A leucine on one of the target's strands, flanked by a cysteine and a phenylalanine, offers a binder both a greasy side chain and a backbone to pair with. The target is a putative cytosolic iron-sulfur protein assembly protein, CIAO1-like, from Smittium culicis, possibly just one domain of it. The binder is a nanobody, numbered sequentially along its chain. Every structure here is computed, and every verdict on binding is inferred from those models rather than measured.

Target: MCKLTEIQVLTGHEGQVWKVRWNPAGDRLLSCSGDKSIRLWAPLNPSILKQIHSPPSRKDSGWTCLFNLDNAHKRAVRHVCFEPTSGQVFASASFDGTCAIWDQNYSKGS

Starting nanobody: DVQLVESGGGLVQPGGSLRLSCAASESISRYEAMAWYRQGPGEQRELVAVIPVDEPNIYADSVKGRFTISRDNAKNMVYLLMSNLRPEDTAVYYCNRVYATPWGQGTQVTVSS

Each step edits the baseline, the best design so far. Edited residues are always the binder's, and the partners they touch are the target's.

Q: Ala33 in CDR1 pairs backbones with the target's Leu66, and Ile58 in CDR2 rests on Leu44. Tyr99 in CDR3 lies against Arg28, Ala42, Pro43 and Leu44 and hydrogen-bonds to the backbone from Pro43 to Asn45. How does A33H+I58Y+Y99D change affinity?

A: It probably lowers it sharply, and the baseline stays. The model finds no convincing placement for the binder. A short, charged aspartate seems a poor substitute for a well-packed ring, though any of the edits could be responsible.

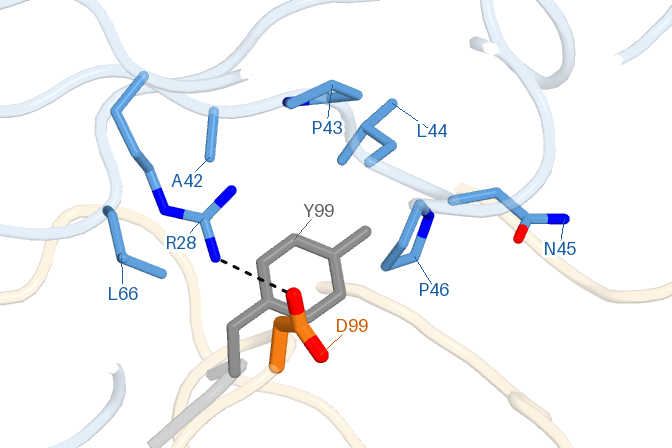
Y99D beside the target's Arg28, Ala42 and Pro43, with the old side chain gray, the new one orange and target residues blue. Only one of the repeated predictions is pictured each time, with dashes for its possible hydrogen bonds; the text counts only contacts that most of the models share.

Q: Tyr31 in CDR1 pairs backbones with the target's Asn68 and hydrogen-bonds to Asp70, while Val53 in CDR2 touches Cys65 and Phe67. What happens to binding with Y31R+V53F+Y99F?

A: It probably deteriorates, so the edits are dropped. Again the docking is uncertain. Phenylalanine at 99 lacks the hydroxyl that could bond to the target's backbone, but the other edits may matter as much.

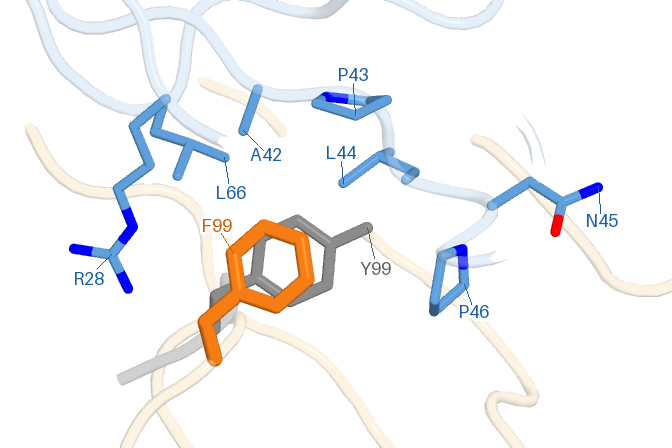
Y99F with the target's Ala42, Pro43, Leu44 and Asn45.

Q: Glu32 in CDR1 only grazes the target's Leu66, Phe67 and Tyr106. Does E32F tend to improve or spoil binding?

A: It is predicted to improve it, and becomes the baseline. Phe32 packs against Phe67, and a ring plausibly suits this hydrophobic patch better than a carboxylate. Next door, the binder's Tyr31 trades its bond to Asp70 for one to Asn71.

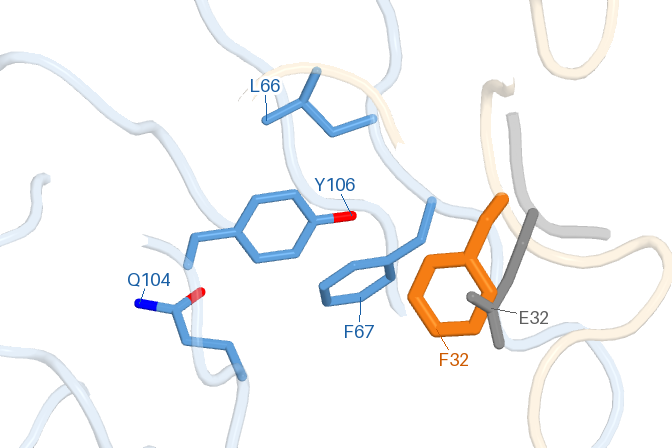
E32F among the target's Leu66, Phe67 and Tyr106.

Q: With Phe32 resting on the target's Phe67, does F32Y compromise binding relative to the baseline?

A: No, it is predicted to match it, and Phe32 stays. Tyrosine keeps Phe67 and also reaches Tyr106. The ring seems to do the work, with little gained from the hydroxyl.

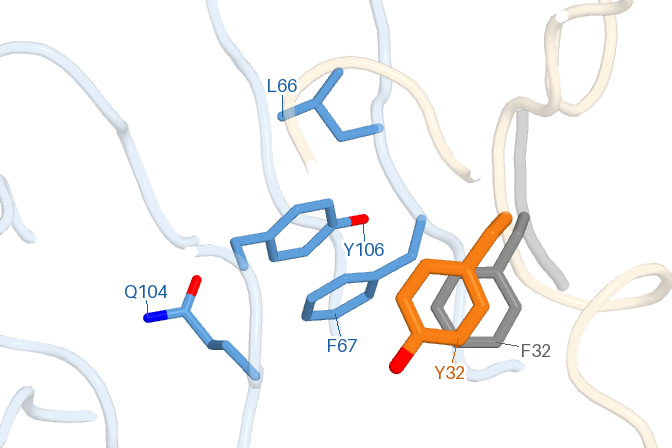
F32Y near the target's Phe67 and Tyr106.

Q: Tyr31 now touches the target's Asn68, Leu69 and Asn71, and Ile58 leans on Ile52. How does Y31F+I58V change affinity?

A: It probably leaves it unchanged, so neither edit is kept. The binder shifts, and Val58 meets Pro46. Phe31 loses the hydrogen bond to Asn71 but keeps the backbone pairing and packs on Leu69 and Asn71, suggesting that this hydroxyl is dispensable.

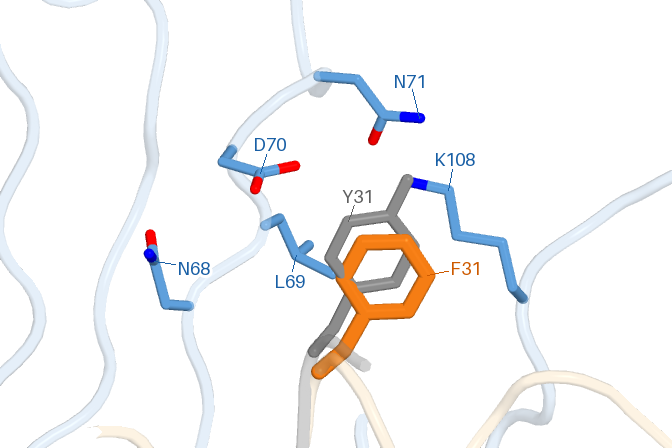
Y31F beside the target's Asn68, Leu69 and Asn71.

Q: Ser29 in CDR1 has no lasting partner, Val53 sits on the target's Cys65 and Phe67, and Ile58 on Ile52. What happens to binding with S29L+V53I+I58L?

A: It probably improves, and all three edits enter the baseline. Leu29 still has no partner, Ile53 keeps the same ones, and Leu58 turns to Leu44. A snugger hydrophobic fit is plausible, but no single edit can claim the gain.

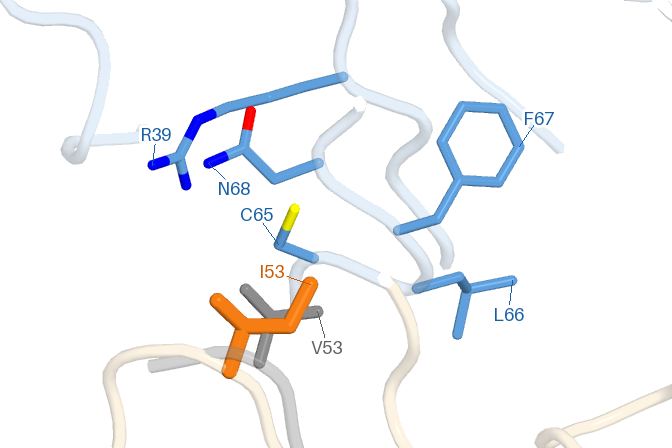
V53I against the target's Cys65 and Phe67.

Q: Ala33 both pairs with and packs against the target's Leu66. Would A33Y tend to improve or spoil binding?

A: The prediction is that it spoils it, so alanine stays. Tyr33 keeps the pairing and adds contact with Thr64, so the contacts do not explain the loss. Perhaps so large a ring sits awkwardly between paired backbones.

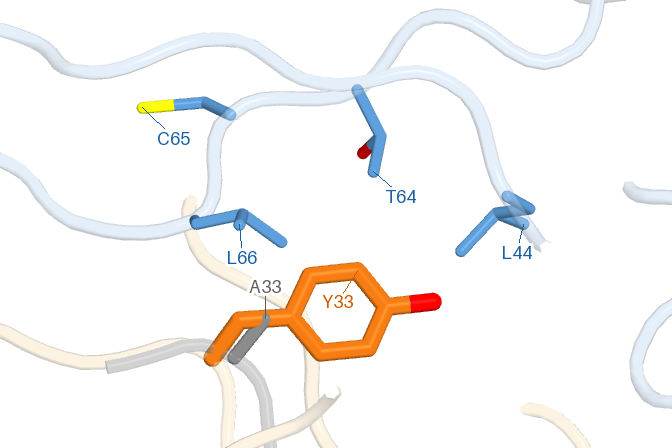
A33Y along the target's Thr64, Cys65 and Leu66.

Q: Ala33 still faces the target's Leu66, while Tyr99 touches Arg28, Ala42, Leu44 and Leu66 and bonds to the Pro43 backbone. Does A33N+Y99W compromise binding?

A: Yes, the predicted loss is severe, and both edits are discarded. No reliable complex emerges. Tryptophan is bulkier than tyrosine and places its hydrogen-bond donor differently, although asparagine may share the blame.

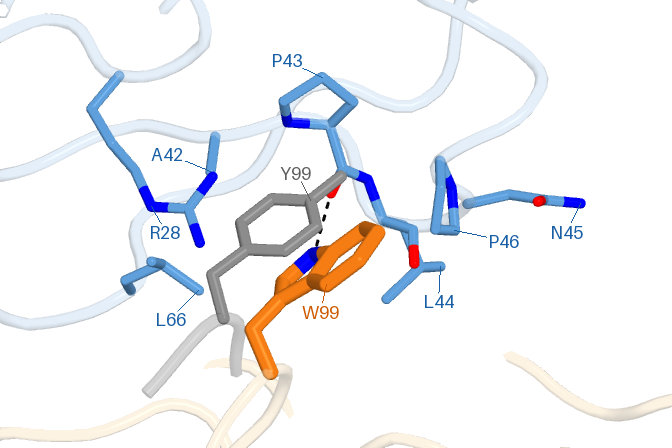
Y99W with the target's Arg28, Pro43, Leu44 and Leu66.

Q: Pro52 in CDR2 brushes the target's Thr64. Arg97 in CDR3 bonds to the Gln104 backbone and lies on Tyr106, and Tyr99 holds its place by Pro43. How does P52E+R97E+Y99T change affinity?

A: It probably lowers it greatly, and the baseline stands. In a shifted pose, Glu52 gains a salt bridge to Arg58 and a bond to Thr64, and Thr99 bonds to Arg28. But the bonds to the Gln104 and Pro43 backbones vanish, along with most of the packing at 99. The new polar contacts apparently cannot compensate.

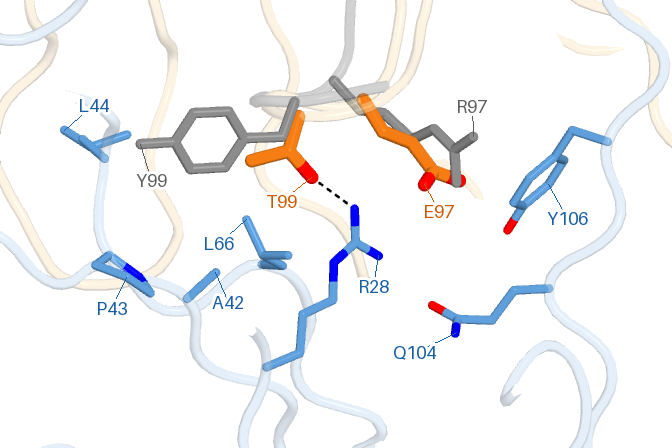
Y99T and R97E with the target's Arg28, Pro43, Gln104 and Tyr106.

Q: Pro52 hardly reaches the target's Thr64. What happens to binding with P52V alone?

A: It probably stays level, and proline remains. Val52 does pack on Thr64, but this small contact seems to add little.

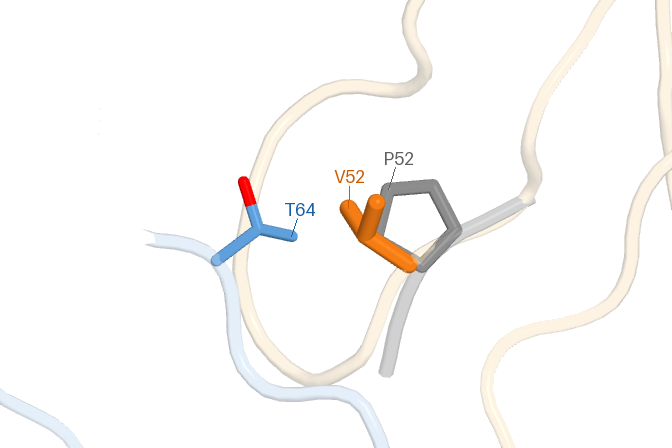
P52V next to the target's Thr64.

Q: Glu26 in CDR1 makes no regular contact, while Tyr31 pairs with the target's Asn68, rests on Leu69 and bonds to Asn71. Does E26D+Y31D tend to help or hurt?

A: It is expected to hurt binding, and is set aside. Asp26 remains unengaged. Asp31 keeps the backbone pairing but loses Leu69 and Asn71 and sits close to Asp70. Lost packing and repulsion between like charges are the likely causes.

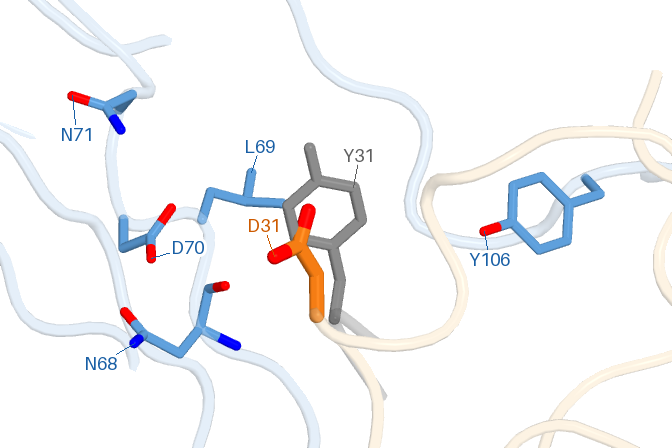
Y31D near the target's Asn68, Leu69 and Asp70.

Q: Ile28 in CDR1 has no stable contact, and Ala33 lies against the target's Leu66. Does I28S+A33T compromise binding?

A: No, it is a predicted improvement and the new baseline. Ser28 stays clear of the target. Thr33 keeps its hold on Leu66 and adds a hydrogen bond to the Cys65 backbone, while the binder's Ala100 settles on Tyr106. A compact hydroxyl group plausibly suits this strand, though the serine may contribute too.

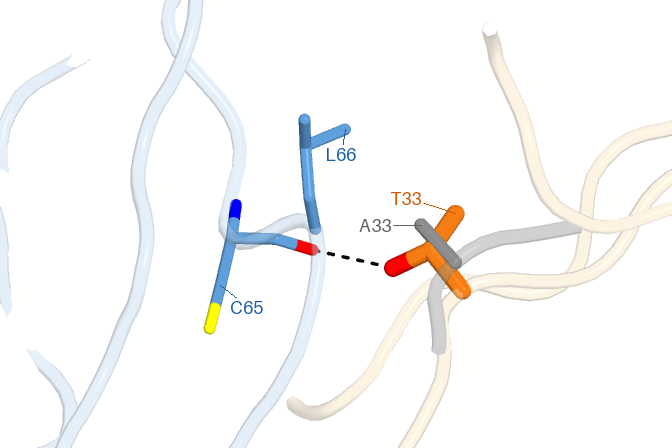
A33T beside the target's Cys65 and Leu66.

Q: Phe32 still packs on the target's Phe67, now with Thr33 as its neighbor. How does F32Y change affinity here?

A: It probably leaves it unchanged, and phenylalanine is retained. Tyr32 simply takes over the contact with Phe67, so either ring appears to serve.

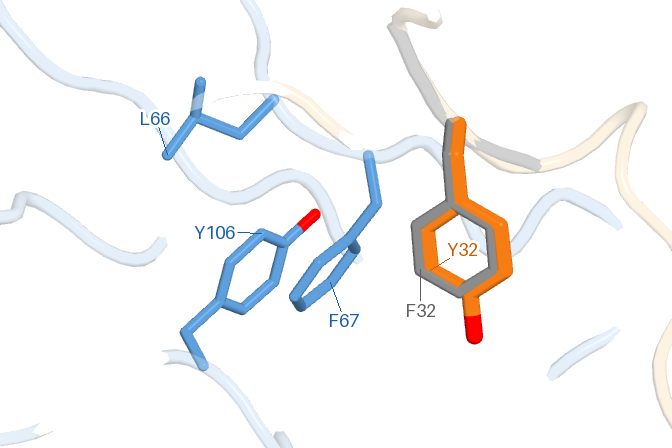
F32Y with the target's Leu66, Phe67 and Tyr106.

Q: Ile53 packs on the target's Cys65, and Asp54 in CDR2 forms a salt bridge with Arg39. What happens to binding with I53V+D54Y?

A: It probably deteriorates, and the baseline holds. Val53 only skims the strand, and Tyr54 rests on Gly12 with the salt bridge gone. Either loss could account for the result.

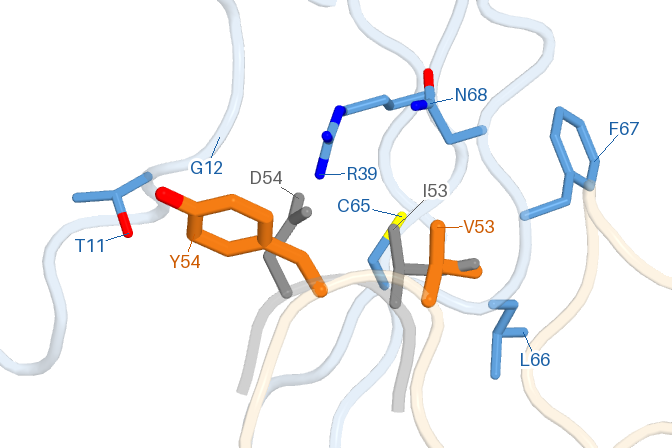
D54Y and I53V near the target's Gly12, Arg39 and Cys65.

Q: Thr101 in CDR3 scarcely meets the target's Ser107. Does T101N tend to improve or spoil binding?

A: It seems to do neither in the prediction, so threonine stays. Asn101 merely brushes Tyr106 and Ser107, and is probably too peripheral to matter.

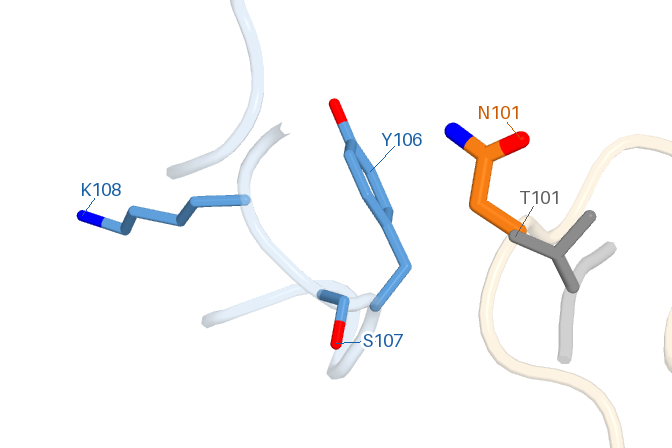
T101N by the target's Tyr106 and Ser107.

Q: Thr33 bonds to the target's Cys65 and Leu66, Asp54 pairs with Arg39, and Val98 in CDR3 touches Leu66. Does T33K+D54Y+V98I compromise binding?

A: Yes, it is predicted to do so badly, and nothing is kept. Lys33 bonds to Thr64 instead of Cys65, and Ile98 stays on Leu66. Tyr54 packs on Arg39 and bonds to Asn68, but cannot form the salt bridge. Both designs carrying D54Y fall behind, which implicates that loss without isolating it.

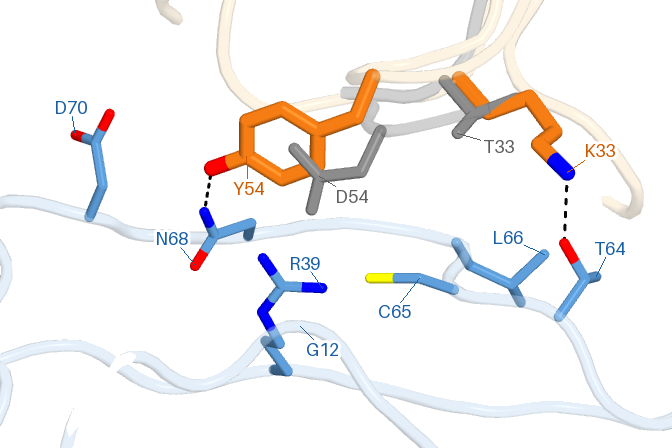
T33K and D54Y with the target's Arg39, Thr64, Cys65 and Asn68.

Q: Thr33 holds the target's Cys65 and Leu66, Leu58 now rests on Ile52, and Thr101 grazes Ser107. How does T33L+L58N+T101E change affinity?

A: It probably leaves it unchanged, so the baseline stays. Leu33 keeps Leu66 but gives up the Cys65 bond, Asn58 remains on Ile52, and Glu101 packs on Ser107. Either the threonine's bond is not essential or the other edits offset its loss.

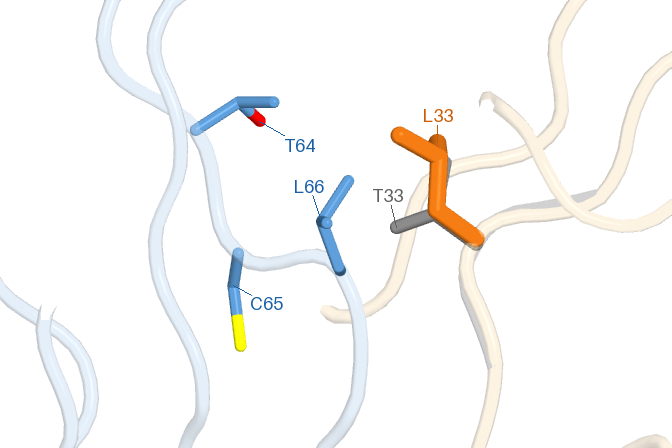
T33L along the target's Thr64, Cys65 and Leu66.

The best design overall carries I28S+S29L+E32F+A33T+V53I+I58L. It has a confidently modelled interface and is predicted to bind far better than the starting nanobody.

Final nanobody: DVQLVESGGGLVQPGGSLRLSCAASESSLRYFTMAWYRQGPGEQRELVAVIPIDEPNLYADSVKGRFTISRDNAKNMVYLLMSNLRPEDTAVYYCNRVYATPWGQGTQVTVSS

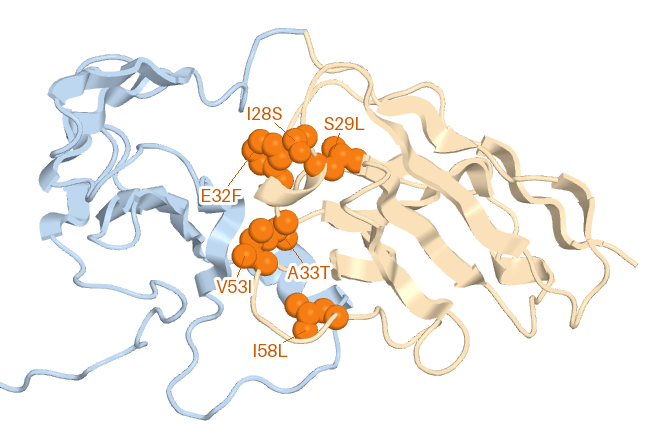
The whole final complex, with the target pale blue, the binder pale orange and side chains that differ from the start as orange spheres.

What does this target want? The predictions favor a CDR1 that pairs backbones with the target's Leu66 and Asn68 through binder positions 33 and 31. They favor an aromatic ring at 31, another at 32 against the target's Phe67, and a modest side chain at 33, where threonine also reaches the Cys65 backbone. In CDR2, they favor isoleucine at 53 on the target's Cys65 and aspartate at 54 opposite Arg39.

In CDR3, the favored design keeps Arg97 on the target's Gln104 and Tyr106, and Tyr99 packed among Arg28, Ala42, Ile48 and Leu66 while bonding to the Pro43 and Asn45 backbones. Every design that replaces Tyr99 is predicted to fare worse, although each carries other edits too. Binder positions 52, 58 and 101 look more forgiving. The models argue against tyrosine at 33 and, less directly, against an acid at 31 near the target's Asp70 or giving up the salt bridge to Arg39.